Scientist: The target is a Sel1 repeat family protein from Acinetobacter, and the sequence may be only one domain of it. The binder is an antibody Fv, with a heavy chain (HC) and a light chain (LC).
Target sequence: MWITKSAHNDNRVASYDLGVIYHEGKIIQKDLDRAIYWYKYSANLGYSPAQLHLVNLYQLGYGTTTPENKALAQDMYQEKIDSKSVQAFMFMAESYHYGRNDFPLDLQLARQWYQNAANLGLREAKERLKNLK
Starting design, VH and VL: VH: EVQLLESGGGLVQPGGSLRLSCAASGFTIRVDDMSWVRQAPGKGLELVSDIGVKFLSYATYYSDSVKDRFTISRDDSKNTLYLQMNSLRAEDTAVYYCTVDGFFILGYWGQGTLVTVSS VL: DIQLTQSPSSLSASVGDRVTITCRASQSLNKNGINRLHWYQQKPGKAPKLLIYRASRLQSGVPSRFSGSGSGTDFTLTISSLQPEDFATYYCQHYYSSPFTFGGGTKVEIK

Folding the sequences together gives this model.
């Protein structure tokens, strides 16, 4: 069955949430194949958190896909970084801060990414920096 | 080395049957939707059929021109996509391409296999 | 189904020429800020090769003389300085919804 792509409302968020459910494995058994599929669906709808999750998973060697698909995922990630997306910077910061999304816990990198977001004027990032040891 | 290799094409009479195969190597198709796209001699590109992944029960799409005559399937353990073509007609004459759908973008294509339906 | 109309159906050009090909969709291909229109190159006897995705993004390994532009219903592929290896047929393709469809193609021939 093709995933029906004609319904637009909340599809990119709902599909992202499905990706997270299968990625974390807290409610349902962890299944990275299903996580990647739903992240791809959500990323195609332009949802930045899904795009970032995909790039990270492919860089860790999860999921088997063509070099062309890996290149497309990397291009999406680089586009968000180049456009100085606050969402992308905070995603990276929180991933290193809490060791989420198969990222290592690394407070030095977390601080750097929070600083990138704070330099764009984000008050939440400034508060996170004050509270970071 | 990444490759999609179609096979099973050939000359067949109207009303006949053929089974096309598309073997993937260098990557696995397990997490990708897969498509057959055809091109009649001197004509443009036409979607024939799509098939989804296992956990979506291999959901399929068929163009109206082939519905009820063609059956798409996949065997992820053999890393292979199939197209069973029955009740073939002259207008089914085409090169049949296998393609991978990763981000709703057809980024990788096989070389194609020619099917000729003539009396 | 969404229909794509390409023009011209063919053109003749010389090496070094600027070539422009258009694709018009029967409805907007913009969904969530993303134009779901792609361009492929096909040389005789070869499979199509992705050139441009999402209207304007160059696929890895595609020369920078290729560019895409447009939004909504009207899209353009441009070759800024035609090279001998660019003589081919070019297709636009939408993947806004299932099923995806292709334009009729534009054959670029040497003058």
């Amino acid at each position: 069955m093709w995933i029906t792509k004609s319904a637009h409302n909340d599809n990119r968020v709902a599909s992202y949430d499905l990706g997270v459910i299968y990625h974390e494995g807290k409610i349902i058994q962890k299944d990275l194949d299903r996580a990647i599929y739903w992240y791809k669906y959500s990323a195609n709808l332009g949802y930045s958190p899904a795009q970032l999750h995909l790039v990270n998973l492919y860089q860790l060697g999860y999921g088997t896909t063509t070099p062309e698909n890996k290149a497309l995922a990397q291009d999406m990630y680089q586009e968000k970084i180049d456009s100085k997306s606050v969402q992308a910077f905070m995603f990276m910061a929180e991933s290193y801060h809490y060791g989420r999304n198969d990222f290592p816990l690394d407070l030095q990198l977390a601080r750097q990414w929070y600083q990138n977001a704070a330099n764009l004027g984000l008050r939440e990032a400034k508060e996170r920096l004050k509270n970071l040891k | 080395e990444v490759q999609l290799l179609e096979s099973g094409g050939g000359l067949v009479q109207p009303g006949g049957s053929l089974r096309l195969s598309c073997a993937a190597s260098g990557f696995t198709i397990r997490v990708d939707d897969m498509s057959w796209v055809r091109q009649a001699p001197g004509k443009g590109l036409e979607l024939v059929s799509d098939i989804g992944v296992k956990f979506l029960s291999y959901a399929t799409y068929y163009s109206d021109s082939v519905k009820d005559r063609f059956t798409i399937s996949r065997d992820d353990s053999k890393n292979t996509l199939y197209l069973q073509m029955n009740s073939l007609r002259a207008e089914d004459t085409a090169v049949y391409y296998c393609t991978v759908d990763g981000f709703f973008i057809l980024g990788y294509w096989g070389q194609g296999t020619l099917v000729t339906v003539s009396s | 189904d969404i229909q794509l109309t390409q023009s011209p159906s063919s053109l003749s050009a010389s090496v070094g020429d600027r070539v422009t090909i258009t694709c018009r969709a029967s409805q907007s291909l913009n969904k969530n800020g993303i134009n779901r229109l792609h361009w492929y190159q096909q040389k005789p006897g070869k499979a199509p090769k992705l050139l441009i995705y999402r209207a304007s993004r160059l696929q890895s390994g595609v020369p920078s003389r290729f560019s895409g532009s447009g939004s909504g219903t009207d899209f353009t592929l441009t070759i800024s300085s035609l090279q001998p290896e660019d003589f081919a047929t070019y297709y636009c393709q939408h993947y806004y919804s299932s099923p995806f469809t292709f334009g009729g193609g534009t054959k670029v021939e040497i003058k």
How does this design sit on the target?

Colleague: Everything we discuss here, structures and binding effects alike, is predicted by computation; none of it is a laboratory measurement. Residues are numbered sequentially along each chain, not by an antibody scheme.

The Fv lies across the target's helices and the loop at G63 to T66. In CDR-H1, HC F27 and T28 rest on that loop, while HC R30 forms a salt bridge with target D33 and HC D32 forms one with target K40. In CDR-H2, HC V53, F55 and L56 gather around target Y37. In CDR-H3, HC F103 packs among target K40, L54, N69, L72, A73 and M76, and HC F104 sits against K5, Y41 and N44. On the light chain, I34 meets target L45 and G46, R36 hydrogen-bonds to the backbone of N44, and R57 forms a salt bridge with D75.

Scientist: Take HC L56F in CDR-H2 together with HC G102T in CDR-H3. How does that variant do?

Colleague: It is a poorer predicted binder than the starting design, which remains the running best. L56 packs on target I3 and Y37, and G102 only grazes N69. The model finds no reliable placement for the variant, so the new contacts can't be read. Phenylalanine's bulk may suit position 56 badly, but the threonine could equally be responsible.

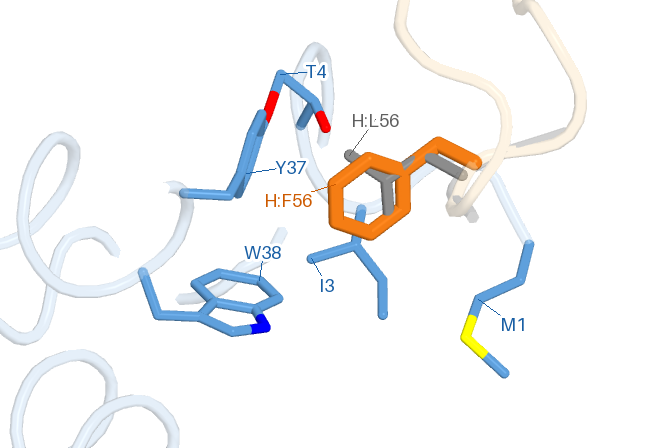
Close-up of HC L56F with target residues M1, I3, T4, Y37 and W38; the old side chain is gray, the new one orange and the target blue. Here and below, any dashes link polar atoms that lie close in one sampled model; the description keeps to bonds found in a majority of the models.

Scientist: What if L56F is paired with HC V53A, also in CDR-H2?

Colleague: That variant is predicted to bind much more weakly, and the running best is unchanged. V53 and L56 both pack on target Y37. Alanine offers less nonpolar surface than valine, which may weaken that side of the contact. Again the model can't settle the docked arrangement, and the two substitutions can't be separated.

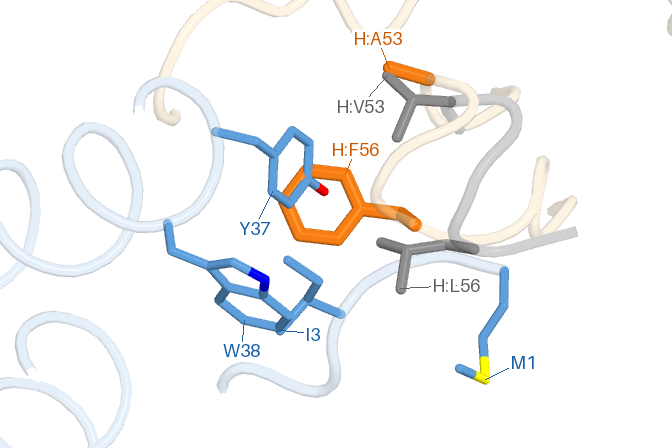
Close-up of HC L56F and V53A, the variant laid onto the earlier design's pose, with target residues M1, I3, Y37 and W38.

Scientist: Now a single substitution in CDR-H3: HC F104V.

Colleague: It is a poorer predicted binder, so F104 stays. The phenylalanine packs on target K5, Y41 and N44. Valine is smaller and has no aromatic ring, so it probably covers this patch less well, although the variant's own pose is too uncertain to show what replaces those contacts.

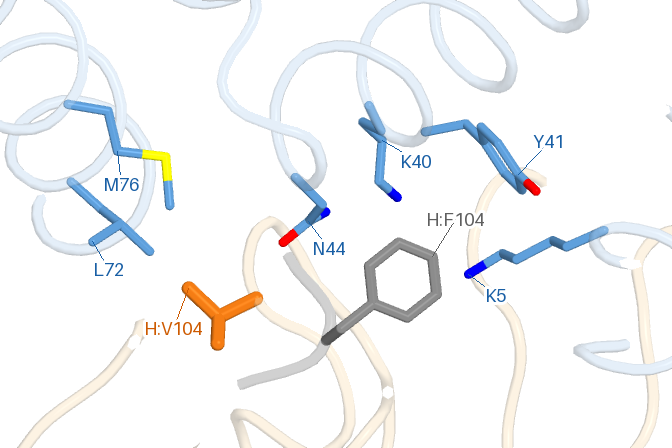
Close-up of HC F104V with target residues K5, K40, Y41, N44, L72 and M76.

Scientist: Next, HC V31I in CDR-H1 with LC S60Y in CDR-L2.

Colleague: This pair is predicted to bind more tightly and becomes the running best. V31 packs on target D33, and its backbone hydrogen-bonds to K40. I31 keeps both contacts and adds I36 and G63, as one might expect from a slightly larger nonpolar side chain. S60 has no lasting contact with the target, whereas Y60 packs on A71. Either substitution, or both, could account for the gain.

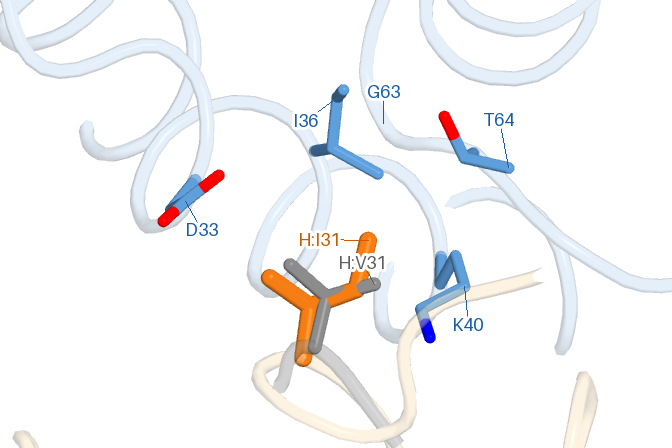
Close-up of HC V31I with target residues D33, I36, K40, G63 and T64.

Scientist: Starting from that design, consider three together: HC L56K in CDR-H2, HC F103L in CDR-H3, and LC Y53H, a framework position beside CDR-L2.

Colleague: The triple variant is a better predicted binder, and all three substitutions carry forward. K56 still packs on target Y37. L103 keeps K40, L72, A73 and M76 but gives up L54 and N69. H53 still packs on L72 and D75 but loses the tyrosine's hydrogen bond to D75. Meanwhile LC R54 swaps its hydrogen bonds at N44 for a salt bridge with D75. That new charge pairing may help, but no single substitution can claim the gain.

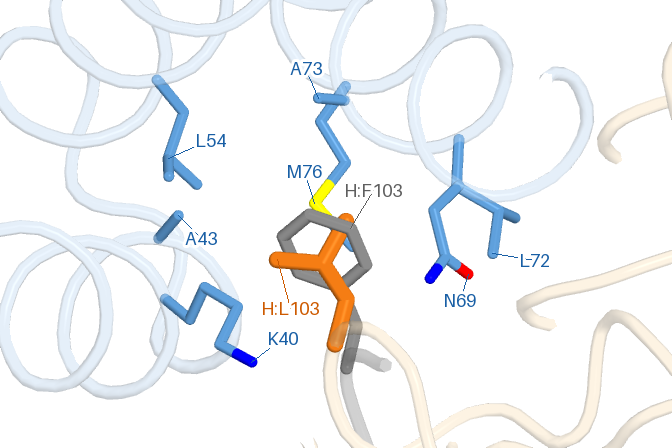
Close-up of HC F103L with target residues K40, A43, L54, N69, L72, A73 and M76.

Scientist: Suppose two of the positions go back: HC I31V and HC L103F.

Colleague: That double reversal is predicted to bind far more weakly, so I31 and L103 stay. The whole pose shifts. V31 loses its steady target contacts, including the backbone hydrogen bond to K40, and F103 packs only on A73. The smaller side chain at 31 and the larger one at 103 may both fit this design poorly, but the shift blurs their separate effects.

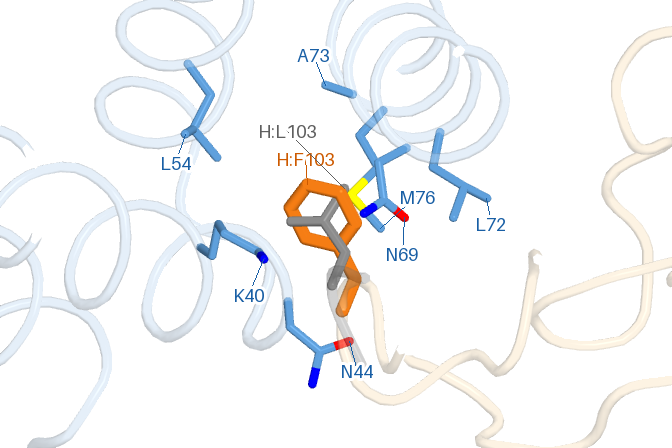
Close-up of HC L103F with target residues K40, N44, L54, N69, L72, A73 and M76.

Scientist: And HC L103F combined with HC K56F?

Colleague: This variant, too, is a much poorer predicted binder, and the running best holds. It gives up K56, which packs on target Y37, and L103, which packs on K40, L72, A73 and M76. No dependable pose emerges. Two added aromatic rings may be too bulky for these sites, though the contacts can't confirm it.

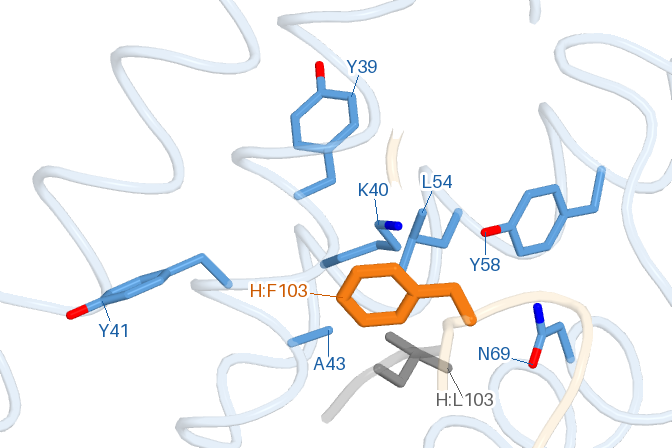
Close-up of HC L103F, the variant laid onto the earlier design's pose, with target residues Y39, K40, Y41, A43, L54, Y58 and N69.

Scientist: Back to CDR-H1, with HC T28S and HC D32M.

Colleague: Predicted binding falls sharply, and neither substitution is kept. T28 packs on target T64 and shares a backbone-to-backbone hydrogen bond with it, while D32 forms a salt bridge with K40. Methionine has no charge to offer K40, which is a likely cost. The serine's share is unknown, and the variant's pose is unresolved.

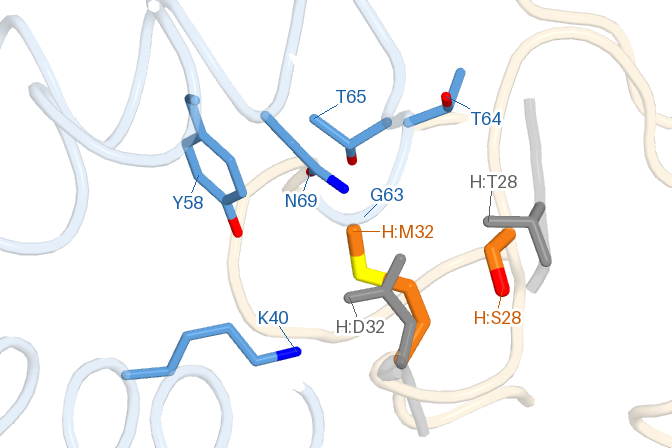
Close-up of HC T28S and D32M, the variant laid onto the earlier design's pose, with target residues K40, Y58, G63, T64, T65 and N69.

Scientist: What about HC G102P in CDR-H3, with LC H53Y restoring the original tyrosine?

Colleague: The variant is predicted to bind more weakly, so G102 and H53 remain. Some contacts actually improve: P102 packs on target N69 and its backbone hydrogen-bonds to K40, while Y53 regains its hydrogen bond to D75. But LC R54 loses its salt bridge with D75, and R57 no longer packs there. Losing that charge pairing may outweigh the gains.

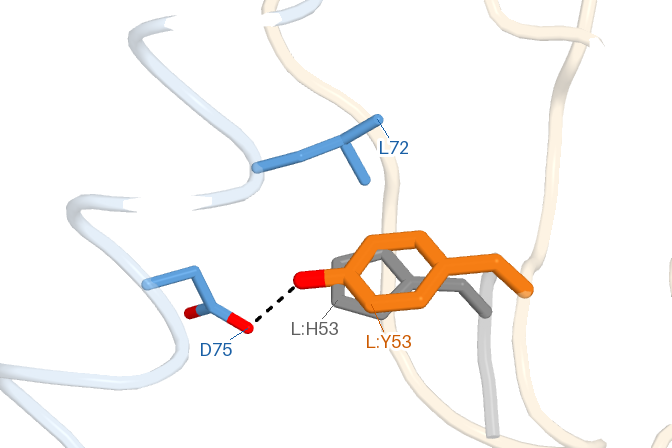
Close-up of LC H53Y with target residues L72 and D75.

Scientist: Try three at once: HC F27V in CDR-H1, LC R36L in CDR-L1 and LC R57H in CDR-L2.

Colleague: It is a far poorer predicted binder, and the running best stands. F27 packs on target T64, T65 and T66; V27 reaches only T64. R36 loses its hydrogen bonds to N44, and R57 loses its salt bridge with D75. HC F104 and Y108 pick up hydrogen bonds elsewhere, without rescuing the variant. Less aromatic surface and fewer polar contacts plausibly add up, but their shares can't be divided.

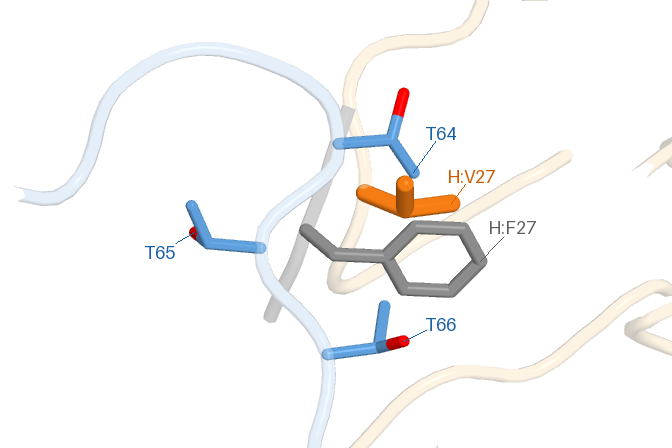
Close-up of HC F27V with target residues T64, T65 and T66.

Scientist: Another triple: HC R30S in CDR-H1, LC N32K in CDR-L1 and LC Y96G in CDR-L3.

Colleague: Predicted binding is much weaker, and nothing carries forward. R30 holds a salt bridge with target D33 that an uncharged serine can't form, which may be part of the problem. N32 hydrogen-bonds to H8, while Y96 has no steady target contact to lose. The variant's pose is unclear, so the blame can't be assigned.

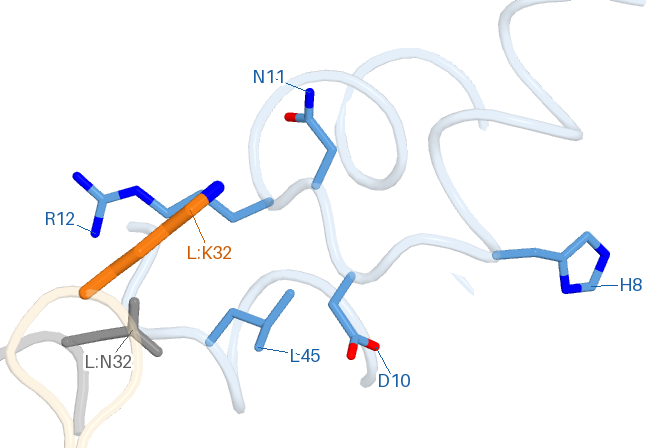
Close-up of LC N32K with target residues H8, D10, N11, R12 and L45.

Scientist: HC 104 again, alone, but this time F104W.

Colleague: This variant is predicted to bind more tightly and becomes the running best. F104 packs on target Y41 and N44; W104 keeps both and extends to Y37 and K40. Tryptophan's larger aromatic surface likely explains the gain, which also fits the weaker prediction for valine here. With only one substitution, the effect belongs to this position.

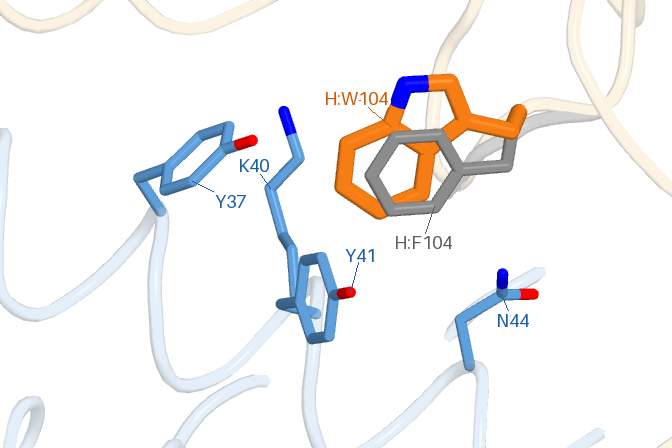
Close-up of HC F104W with target residues Y37, K40, Y41 and N44.

Scientist: With W104 in place, take three light-chain substitutions: K31L and N32E in CDR-L1, and Y60A in CDR-L2.

Colleague: The result is a far poorer predicted binder, so all three are dropped. L31 gains packing on target K5 and H8, and E32 packs on R12, but A60 hardly meets A71. The pose moves as well: HC T28 loses its backbone hydrogen bond with T64, and HC R30 no longer packs on D33. The local gains may come at the expense of the heavy chain's hold.

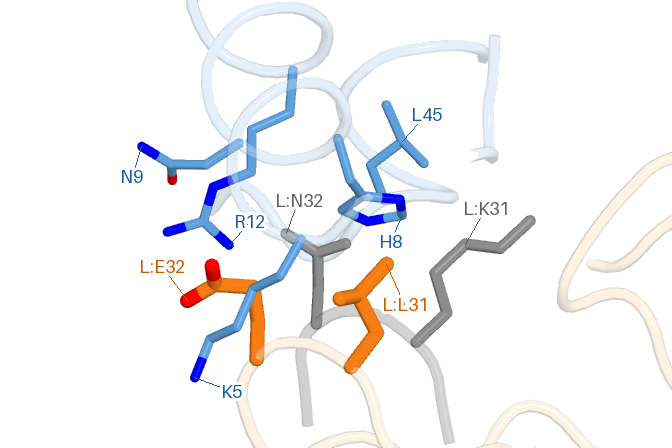
Close-up of LC N32E and K31L with target residues K5, H8, N9, R12 and L45.

Scientist: A single light-chain substitution, then: R57M in CDR-L2.

Colleague: On its own it makes predicted binding much weaker, so R57 stays. The arginine forms a salt bridge with target D75 and packs on E79. Methionine is uncharged and can't pair with these acids, the likeliest reason for the drop, even though the variant's docking remains unresolved.

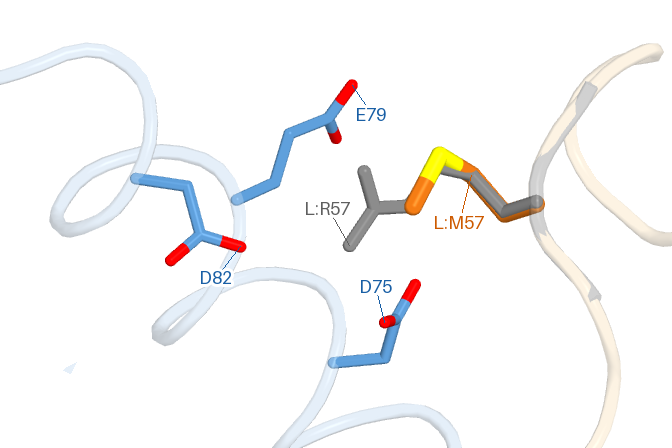
Close-up of LC R57M, the variant laid onto the earlier design's pose, with target residues D75, E79 and D82.

Scientist: Does K31L with N32E fare differently if Y60 is left alone?

Colleague: No, it is still predicted to bind far more weakly, and the running best is unchanged. So the Y60A substitution isn't needed for a large loss. L31 only skims target L45, as K31 does, while E32 gains a salt bridge with R12. The listed contacts don't explain the drop; they show only that a new salt bridge is no guarantee.

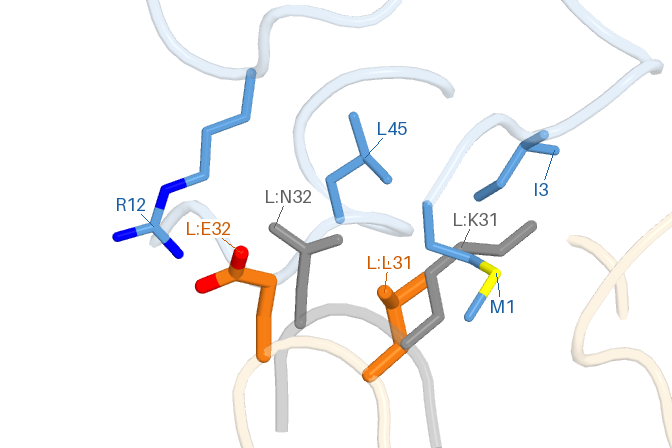
Close-up of LC N32E and K31L with target residues M1, I3, R12 and L45.

Scientist: Then LC N32D, the shorter acid, with LC I34F, also in CDR-L1.

Colleague: This pair is also a much poorer predicted binder and isn't kept. D32 forms a salt bridge with target R12 and packs on L45. F34, however, leaves L45 and merely grazes Q51, E79 and K80. The bulkier ring may not fit where isoleucine does, though the aspartate could also contribute.

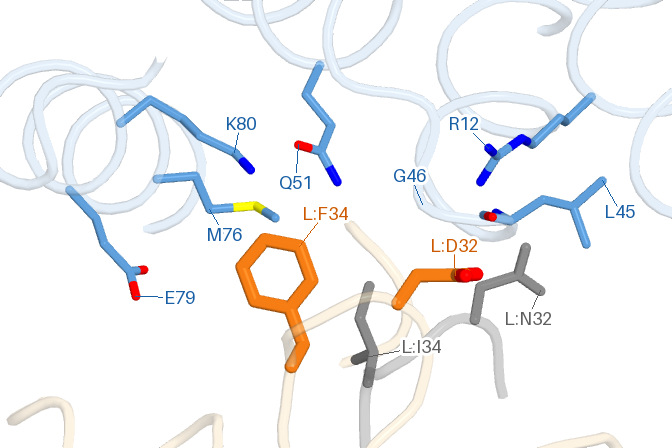
Close-up of LC I34F and N32D with target residues R12, L45, G46, Q51, M76, E79 and K80.

Scientist: And HC F27H in CDR-H1, with LC N32Y and LC I34L in CDR-L1?

Colleague: Predicted binding drops steeply, and the running best survives. H27 gains a hydrogen bond to target T64 but no longer packs on T65 or T66. Y32 and L34 both pack on L45, so the light chain keeps contact there. Yet the pose shifts, and HC L103 loses A73 and M76. Histidine's more polar ring may cover the loop less well, but the cause can't be isolated.

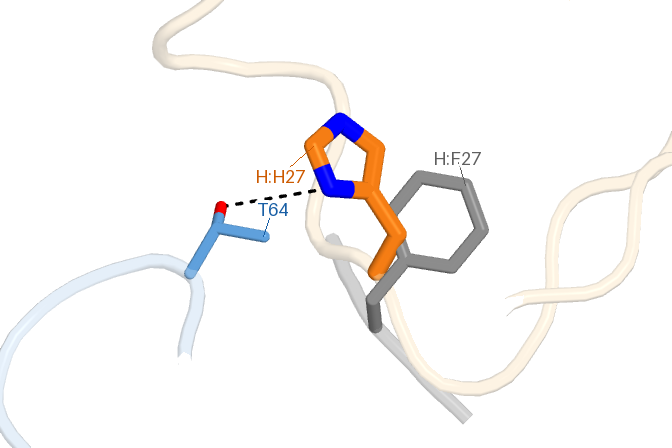
Close-up of HC F27H, the old binder laid onto the new pose, with target residue T64.

Scientist: Which design ends up as the overall best, and what does it teach?

Colleague: The overall best is the one carrying HC V31I, L56K, F103L and F104W with LC Y53H and S60Y. It is predicted to bind far more tightly than the starting design, with moderate confidence in its modelled interface.
Final design, VH and VL: VH: EVQLLESGGGLVQPGGSLRLSCAASGFTIRIDDMSWVRQAPGKGLELVSDIGVKFKSYATYYSDSVKDRFTISRDDSKNTLYLQMNSLRAEDTAVYYCTVDGLWILGYWGQGTLVTVSS VL: DIQLTQSPSSLSASVGDRVTITCRASQSLNKNGINRLHWYQQKPGKAPKLLIHRASRLQYGVPSRFSGSGSGTDFTLTISSLQPEDFATYYCQHYYSSPFTFGGGTKVEIK

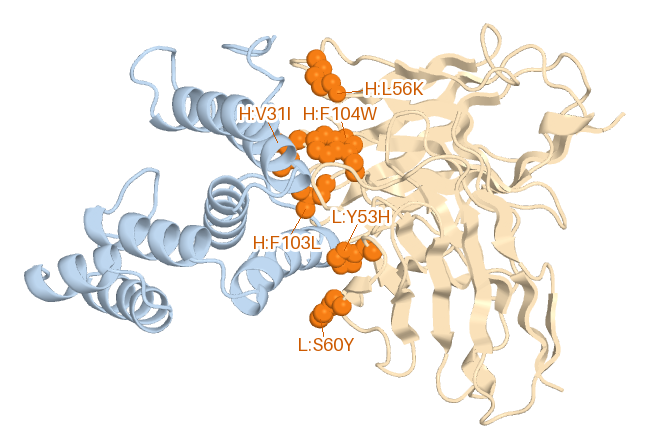
The whole final complex, target pale blue and binder pale orange, with the side chains that differ from the start as orange spheres.

The predictions favor a broad aromatic side chain at HC 104, against target Y37, K40, Y41 and N44. This is the clearest lesson, since tryptophan and valine are each tested alone there. They also favor a positive charge at LC 57, facing D75 and E79; methionine alone costs a great deal.

Other lessons are less certain because substitutions come together. HC 31 seems to want isoleucine, and HC 103 leucine in the context of the improved design. HC 56 accepts lysine beside Y37, while every variant with phenylalanine there does worse. HC F27 looks worth keeping on the threonine loop, as do the charges of HC R30 and D32 opposite D33 and K40. LC I34 suits L45, and LC Y60 adds contact with A71.

As for what to avoid, the predictions disfavor uncharged replacements for the arginines and aspartate that pair with target charges, and extra bulk at HC 56. Variants that change HC G102 or LC N32 also do worse, always with other substitutions present. At LC 32, even a new salt bridge with R12 doesn't rescue them, so a gained contact counts only if the rest of the interface holds.